# Mutating a nanobody against a Methylocystis bryophila DUF4142 protein

The starting nanobody sat on a mostly helical surface of the target, a DUF4142 domain-containing protein from Methylocystis bryophila. All structures and binding effects described here were computed, not measured.

Target: MKTSAAILTCLVFALPAYAGTSAMESSGVNSVLNLSPSSQDFVNEAAIADQFEIESGQLAQTKGDASDKTFAQHIITDHQKSYSQLKGIDPNAPNALDSSKRKMLDELARLSGSDFSKQFRRDQINAHKEAISLFRRYSEKGDNEQLKNFAAKALPELERHLQLADTLR

Starting nanobody: EVQLVESGGGLVQAGGSLRLFCAASGFTFSNNANAWLRQAPGKRREWVALILFLNTTYYADSVKDRFTISRDNAKNTVSLQMNSLKPEDTAIYFCARLNSLDFDLWGQGTQVTVSS

Predicted complex (target, then binder):
Amino acid sequence: MKTSAAILTCLVFALPAYAGTSAMESSGVNSVLNLSPSSQDFVNEAAIADQFEIESGQLAQTKGDASDKTFAQHIITDHQKSYSQLKGIDPNAPNALDSSKRKMLDELARLSGSDFSKQFRRDQINAHKEAISLFRRYSEKGDNEQLKNFAAKALPELERHLQLADTLR
Amino acid sequence: EVQLVESGGGLVQAGGSLRLFCAASGFTFSNNANAWLRQAPGKRREWVALILFLNTTYYADSVKDRFTISRDNAKNTVSLQMNSLKPEDTAIYFCARLNSLDFDLWGQGTQVTVSS
Repeated sequence: MKTSAAILTCLVFALPAYAGTSAMESSGVNSVLNLSPSSQDFVNEAAIADQFEIESGQLAQTKGDASDKTFAQHIITDHQKSYSQLKGIDPNAPNALDSSKRKMLDELARLSGSDFSKQFRRDQINAHKEAISLFRRYSEKGDNEQLKNFAAKALPELERHLQLADTLR
Repeated sequence: EVQLVESGGGLVQAGGSLRLFCAASGFTFSNNANAWLRQAPGKRREWVALILFLNTTYYADSVKDRFTISRDNAKNTVSLQMNSLKPEDTAIYFCARLNSLDFDLWGQGTQVTVSS
């Protein structure tokens, strides 16, 4: 438990409500402090995560090895469902990647063979760890009951995806 | 029932341009990834252009900055604009749909011939 430093320090940029994810969430301060994002931050980050998972999975279907493709089938299918459910809850959920996730996808796309597989698998592990943190924090401490329920129901599937990704290393 | 049909191929001089079209019937393109691939005589089929779920596009190095893939959901078509064509681009060009597992639907192909 890291109690002392987190209490005092972070000067976090407040973003406008319509400008995307707040500085508190995007900087990682909420994750370090185990704080829930706002409902707007949760929706933004969840939608971007789903988009990244779908598109990186599709890239793996074109460039990955057999194990990557089997894993990607699960990722594409499950995250398309998650994205559809999220847009059903909030039709204003973003429909484009942010610059950070776009850069990750572009870097992955430049790789081939075993280099692609190594980076794809690393990206999947990191993305799912981040998503589990986001969804757990929101399911426990979020401010919107429908989104809390969505987050809670998605957690077991995100954890299963992480376990599958770990087996590919 | 469910099919892809390519068109727009033909003979063109080096340095010229062509636009290929891929029309879908029996399904819609809007939530899929799609690709153009090509096969030159005596060579393996190779991927040349990809358009993903949210219209993110990627290209093989050999065609980057010369070819542009696009999708028109209203016309239910995918197209490939090919500029600055080289004799090395001579091939049969295939449109394909990517499902969650693999390319599961292919067109019959359209011939592109680039004369020097």

Numbering is sequential along each chain, without an antibody scheme. The binder's CDR2 loop covered target residues from Gln51 to Thr62 and from Arg102 to Ala109, while CDR3 reached Gln61, Thr62, Gln73 and Ile76. Each round mutated the reference, the best design up to then. Mutations always refer to the binder.

## Leu50→Gly/Ser100→Lys

Leu50 in CDR2 touched target Thr62. Ser100 in CDR3 met target Gln73 and Ile76, and its backbone hydrogen-bonded to Gln61. The pair ranked far worse, with no reliable binding mode. Either lost leucine packing or crowding by lysine could have been responsible.

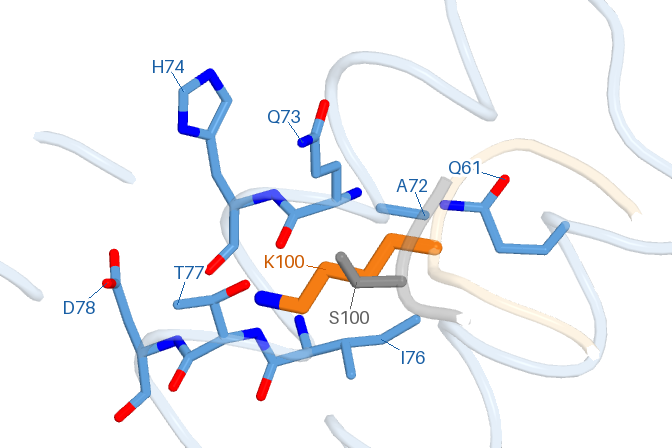
Ser100→Lys overlaid on the reference pose near target Gln61, Gln73 and Ile76, with the old side chain gray, the new one orange and target residues blue. Here and below, any dashes link polar atoms that lie close in one sampled model; a bond that most other predictions lack is treated as absent in the text.

## Leu52→Thr/Phe103→Leu

Leu52 in CDR2 rested against target Glu55, and Phe103 in CDR3 against target Thr62. A large predicted loss followed, and the pose became uncertain. Both replacements were smaller and may have left gaps.

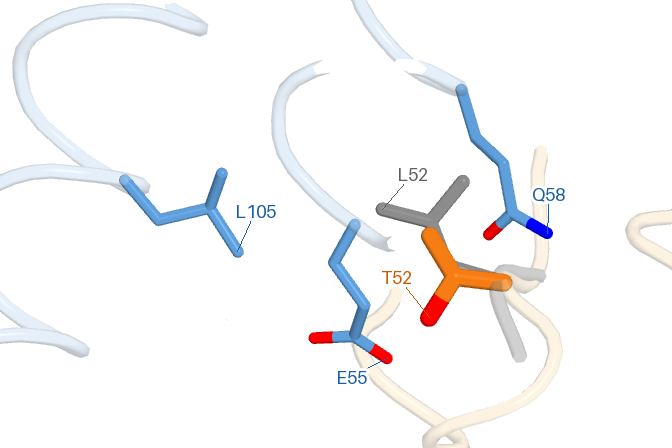
Leu52→Thr overlaid on the reference pose near target Glu55, Gln58 and Leu105.

## Tyr58→Phe/Leu101→Phe

Tyr58 in CDR2 lay against target Leu59, Leu105, Asp106 and Ala109, hydrogen-bonding to Asp106's side chain and backbone. Leu101 in CDR3 touched target Gln73. This variant ranked far worse and could not be placed reliably. Removing the hydroxyl and enlarging position 101 were not separated here.

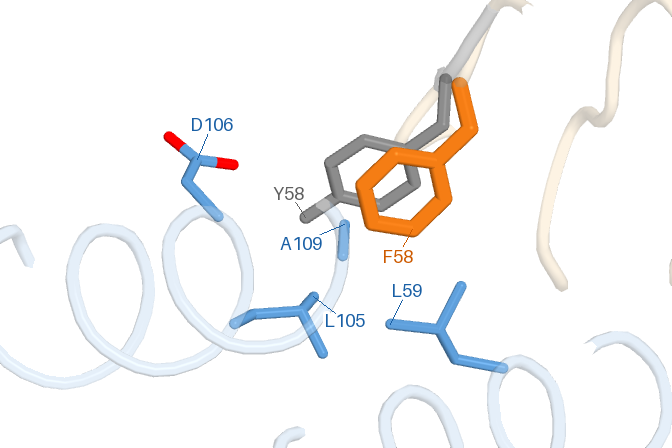
Tyr58→Phe overlaid on the reference pose near target Leu59, Leu105, Asp106 and Ala109.

## Leu50→Pro

Leu50, which contacted target Thr62, was changed alone. The predicted loss was large, leaving no dependable pose. Like glycine, proline lacks leucine's reach and suits a β-strand poorly, so packing or backbone shape probably suffered.

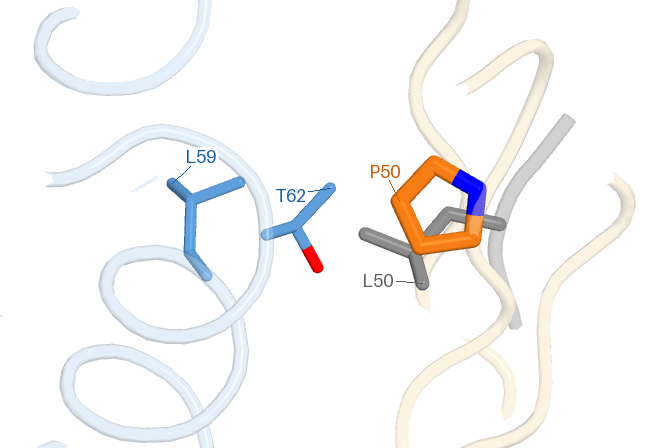
Leu50→Pro beside target Leu59 and Thr62.

## Leu98→Ser/Ser100→Gly

In CDR3, Leu98 touched target Gln58 and Gln61, while Ser100 met target Gln61, Gln73 and Ile76. Shrinking both ranked far worse, and no convincing complex emerged. Loss of the hydrophobic side chain at 98 was a plausible but untested cause.

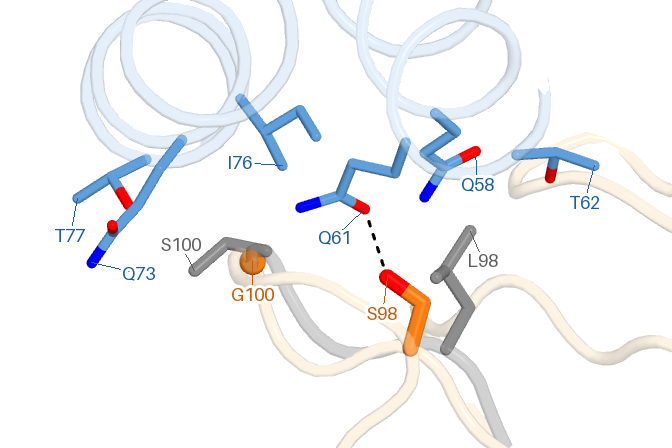
Leu98→Ser/Ser100→Gly near target Gln58, Gln61, Gln73 and Ile76.

## Phe53→Val/Tyr58→Phe

Phe53 in CDR2 contacted target Ile54 and Tyr83, with a backbone hydrogen bond to Gln58. Tyr58 hydrogen-bonded to target Asp106. The result was a large predicted loss with an unresolved pose. Valine offers less hydrophobic surface, but its effect could not be separated from the missing hydroxyl.

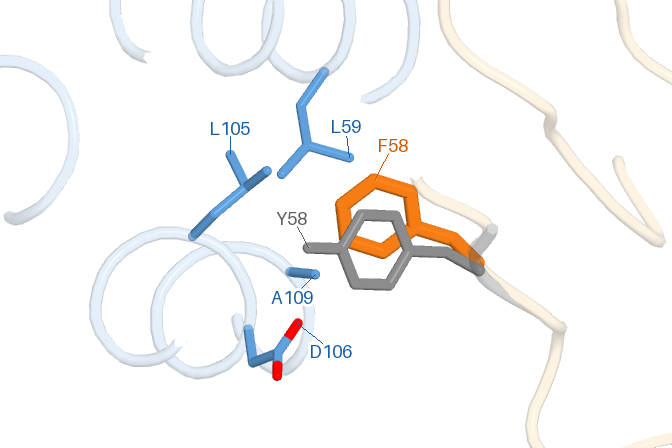
Tyr58→Phe overlaid on the reference pose beside target Leu105, Asp106 and Ala109.

## Leu54→Phe/Leu98→Phe

Leu54 in CDR2 touched target Gln51 and Glu55, its backbone hydrogen-bonding to the latter. Leu98 met target Gln58 and Gln61. The ranking barely moved, and the reference stayed. Phe54 added target Ile54 and Tyr83, while Phe98 switched to Thr62. However, binder Phe53, Ser100 and Leu101 each lost a contact, so the rings apparently redistributed packing without improving it.

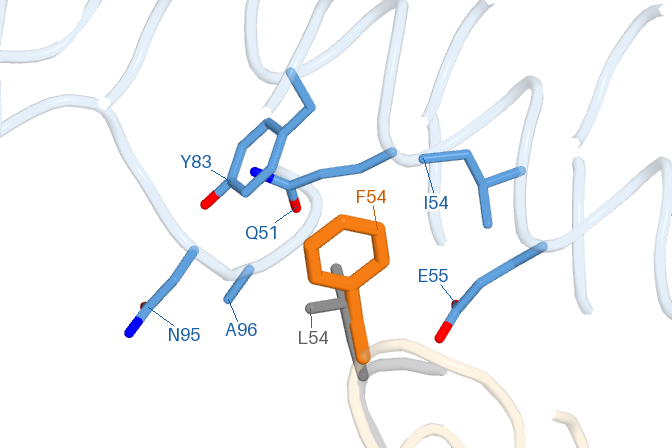
Leu54→Phe among target Gln51, Ile54, Glu55 and Tyr83.

## Leu52→Val/Asn55→Ser

Leu52 leaned on target Glu55, which Asn55 in CDR2 only grazed. Together the mutations ranked far worse, without a trustworthy pose. Leu52 was the likelier cause, since valine, like threonine, is shorter and branches close to the backbone.

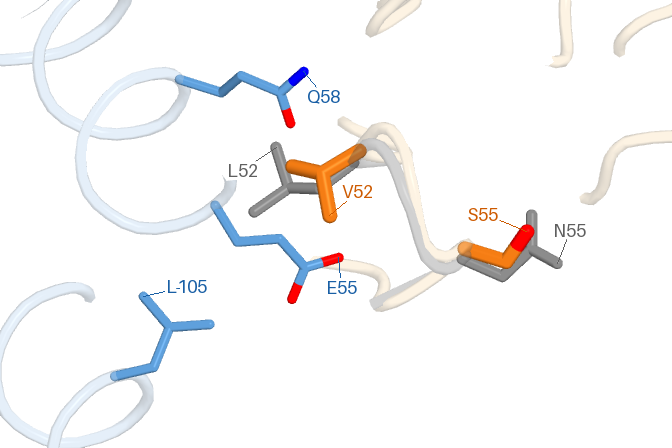
Leu52→Val/Asn55→Ser overlaid on the reference pose near target Glu55, Gln58 and Leu105.

## Phe103→Tyr

Phe103 lay against target Thr62. Adding a hydroxyl produced a large predicted gain, and this design became the reference. Tyr103 hydrogen-bonded to Thr62, which binder framework residue Trp47 now also touched. The backbone of binder Leu101 bonded to target Gln61, while Ser100 lost target Gln73. Tyrosine probably suited the site by giving the threonine a polar partner while retaining the ring.

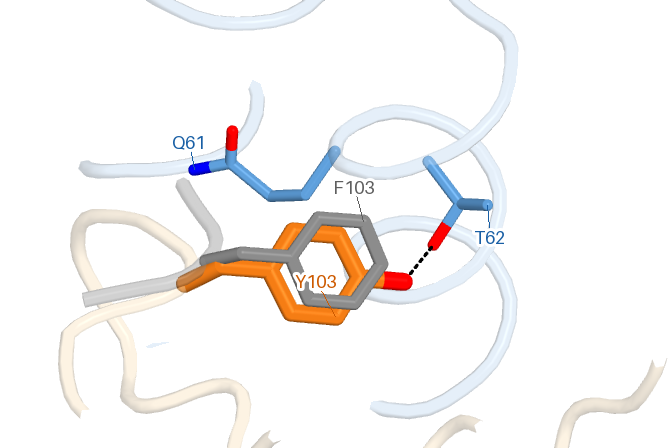
Phe103→Tyr beside target Gln61 and Thr62.

## Asn55→Asp

Asn55 had only a marginal contact with target Glu55. With aspartate the ranking was essentially unchanged, and the mutation was not kept. Asp55 stayed equally peripheral, probably too far out for its charge to matter.

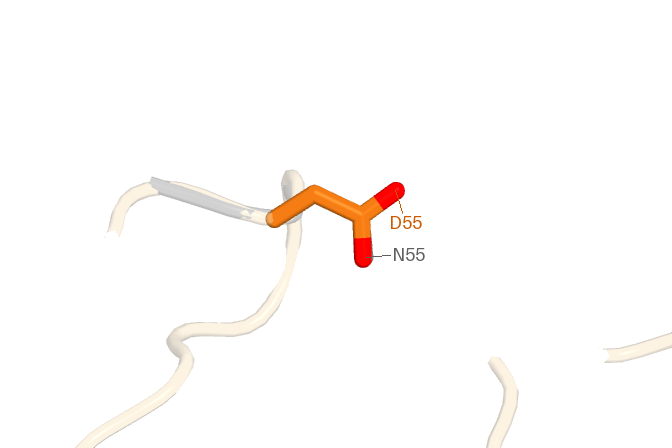
Asn55→Asp, with no target residue close enough to be drawn.

## Asn55→Arg/Tyr58→Gly

Asn55 skimmed target Glu55, whereas Tyr58 covered the target patch around Leu105 and bonded to Asp106. The variant ranked about level with the reference and was set aside. Gly58 made no steady contact, and Arg55 only brushed target Glu55 and Arg102. The pose shifted: binder Leu52 gained target Gln58 and Leu59, and Phe53 traded target Ile54 and its Gln58 bond for Asn95. This rearrangement may have compensated for the missing ring.

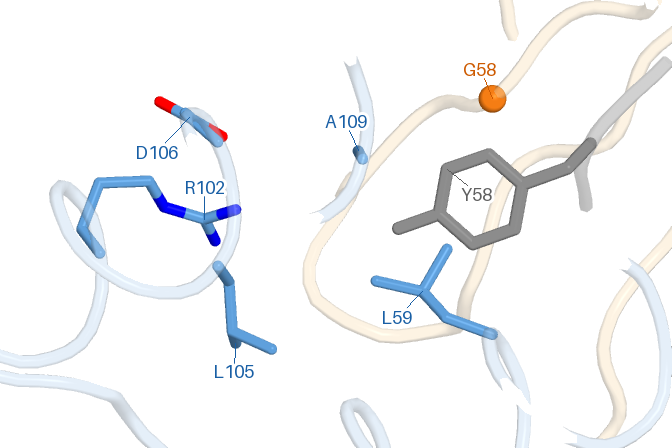
Tyr58→Gly near target Leu59, Leu105, Asp106 and Ala109.

## Tyr58→Phe

Tyr58, the hydrogen-bond partner of target Asp106, was now changed alone. It ranked far worse, with no credible pose, so this mutation could account for both earlier losses that included it. Because glycine had been tolerated alongside Arg55, the bond did not appear indispensable. More likely, a ring beside Asp106 needed a hydroxyl to satisfy that polar residue.

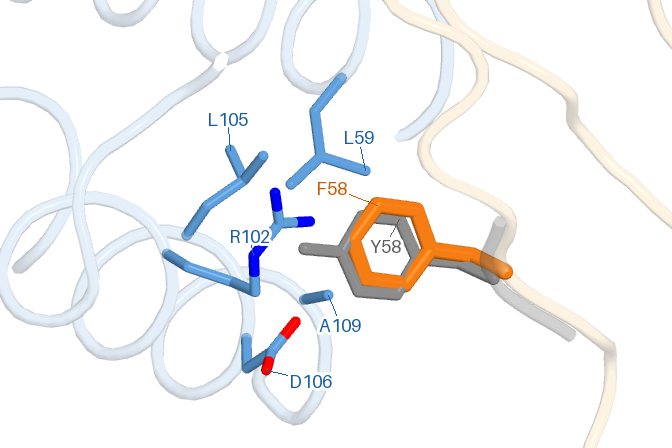
Tyr58→Phe near target Arg102, Leu105, Asp106 and Ala109.

## Thr56→His/Leu98→Ile

Thr56 in CDR2 hydrogen-bonded to target Glu55 and touched Arg102. Leu98 contacted target Gln58 and Gln61. The pair gave a predicted gain and entered the reference. His56 bonded to both Glu55 and Arg102 and reached target Leu97, while Ile98 kept only Gln61. Binder Tyr58 lost its bond to the Asp106 backbone. Histidine can both donate and accept hydrogen bonds, which plausibly suited these oppositely charged neighbors, although neither mutation was tested alone.

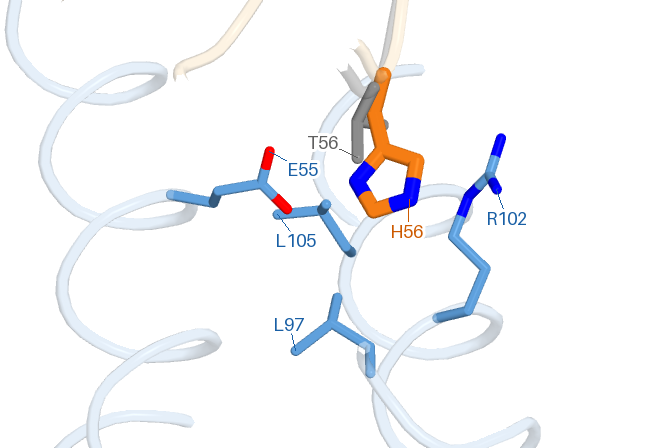
Thr56→His among target Glu55, Leu97 and Arg102.

## Asn99→Ser/Ser100→Gly

Asn99 in CDR3 grazed target Ile76. Ser100 touched Ile76 and by now hydrogen-bonded to target Thr77 as well as Gln61. This variant ranked better, and both mutations were carried forward. Ser99 remained marginal, near target Ile76 and Gln80, and Gly100 kept only the backbone bond to Gln61. CDR2 contacts were reshuffled, with binder Phe53 regaining target Tyr83.

The contacts did not clearly explain the gain, though smaller residues may have let the loop settle. Glycine's acceptance here also pointed toward Leu98→Ser as the problem in the earlier pairing.

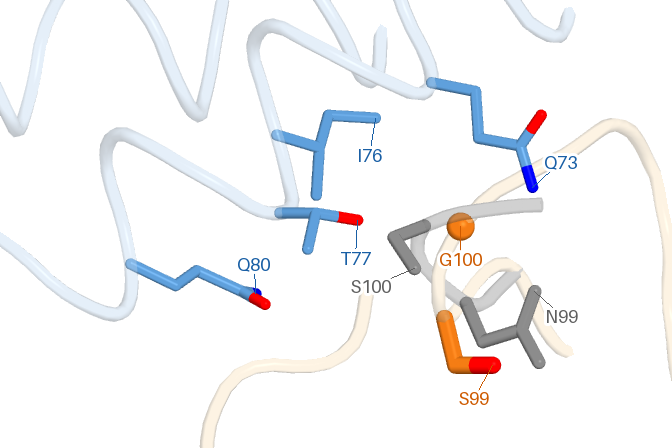
Asn99→Ser/Ser100→Gly near target Gln73, Ile76, Thr77 and Gln80.

## Leu52→Asp

Leu52 now nestled among target Glu55, Gln58 and Leu105. Aspartate brought a large predicted loss and no well-defined pose. Like threonine and valine it probably underfilled the site, and it also put a negative charge beside Glu55.

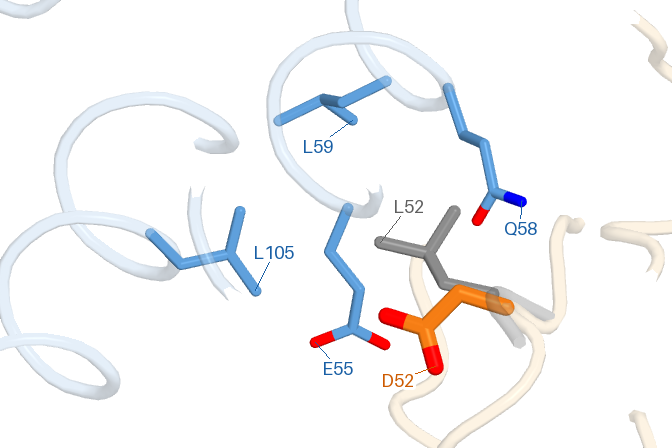
Leu52→Asp overlaid on the reference pose near target Glu55, Gln58 and Leu105.

## Gly100→Arg/Leu101→Trp

Gly100's backbone bonded to target Gln61, and Leu101 touched target Lys69 and Gln73. The bulkier pair ranked far worse, and its placement was unreliable. Crowding was a plausible cause, consistent with the earlier variants carrying Lys100 or Phe101, but none of these mutations was isolated.

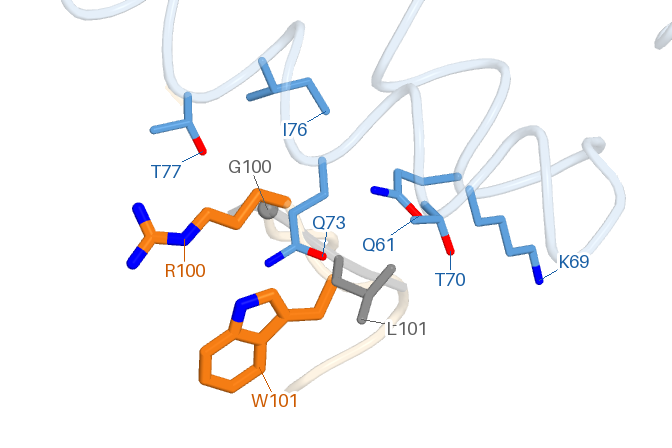
Gly100→Arg/Leu101→Trp overlaid on the reference pose near target Gln61, Lys69, Gln73 and Ile76.

## Ser99→Pro

Ser99 made only glancing contacts with target Ile76 and Gln80. Proline ranked far worse. Pro99 still brushed Ile76, but binder Asp102 lost its backbone hydrogen bond to target Gln61, and CDR2 packing shifted. The rigid ring probably distorted CDR3, which would explain a large effect from a residue with so little contact.

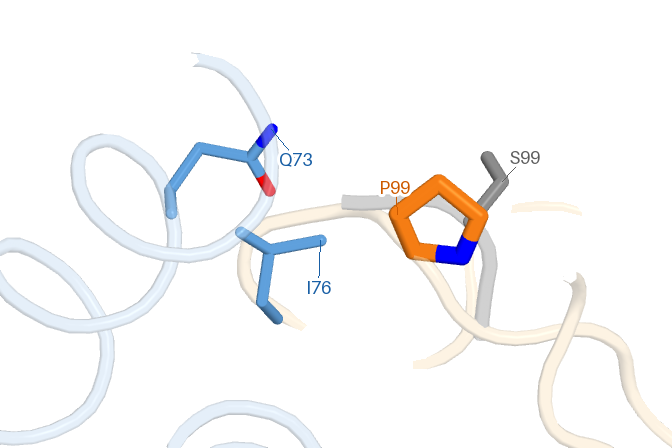
Ser99→Pro near target Gln73 and Ile76.

## The resulting design

The best design carried Thr56→His/Leu98→Ile/Asn99→Ser/Ser100→Gly/Phe103→Tyr. It ranked far better than the start, and its interface was predicted with confidence.

Final nanobody: EVQLVESGGGLVQAGGSLRLFCAASGFTFSNNANAWLRQAPGKRREWVALILFLNHTYYADSVKDRFTISRDNAKNTVSLQMNSLKPEDTAIYFCARISGLDYDLWGQGTQVTVSS

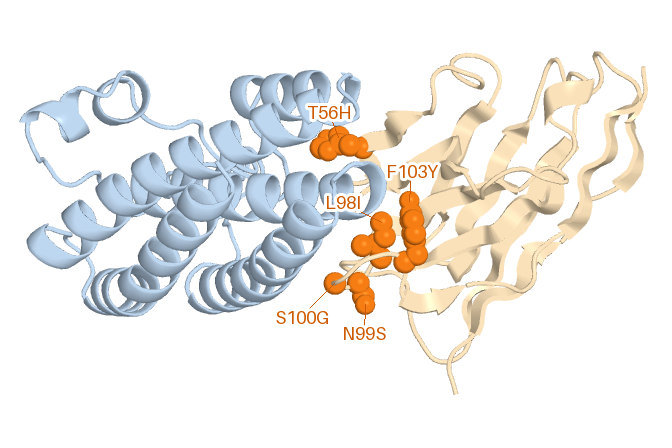
The final complex, with the target pale blue, the binder pale orange and side chains that differ from the start as orange spheres.

## What the predictions favor

In CDR2, the predictions favored leucines at binder positions 50 and 52, against target Leu59, Glu55, Gln58 and Leu105. Binder Phe53 and Leu54 extended this hydrophobic cover toward target Gln51, Ile54 and Tyr83. Rings able to hydrogen-bond suited the polar sites: Tyr103 at target Thr62, the clearest single gain, Tyr58 at target Asp106, and probably His56 between target Glu55 and Arg102.

In CDR3, the preferred pattern was a hydrophobic residue at 98, small residues at 99 and 100, and leucine at 101. In that arrangement, the backbones of binder Gly100 and Asp102 bonded to target Gln61, and Asp102 formed a salt bridge with target Lys69. Binder position 55 appeared tolerant of charge.

The predictions argued against proline at binder positions 50 or 99, aspartate at 52 and phenylalanine at 58. On the weaker evidence of paired mutations, they also disfavored shortening the side chains at 50, 52 or 98 and adding bulk at 100 or 101.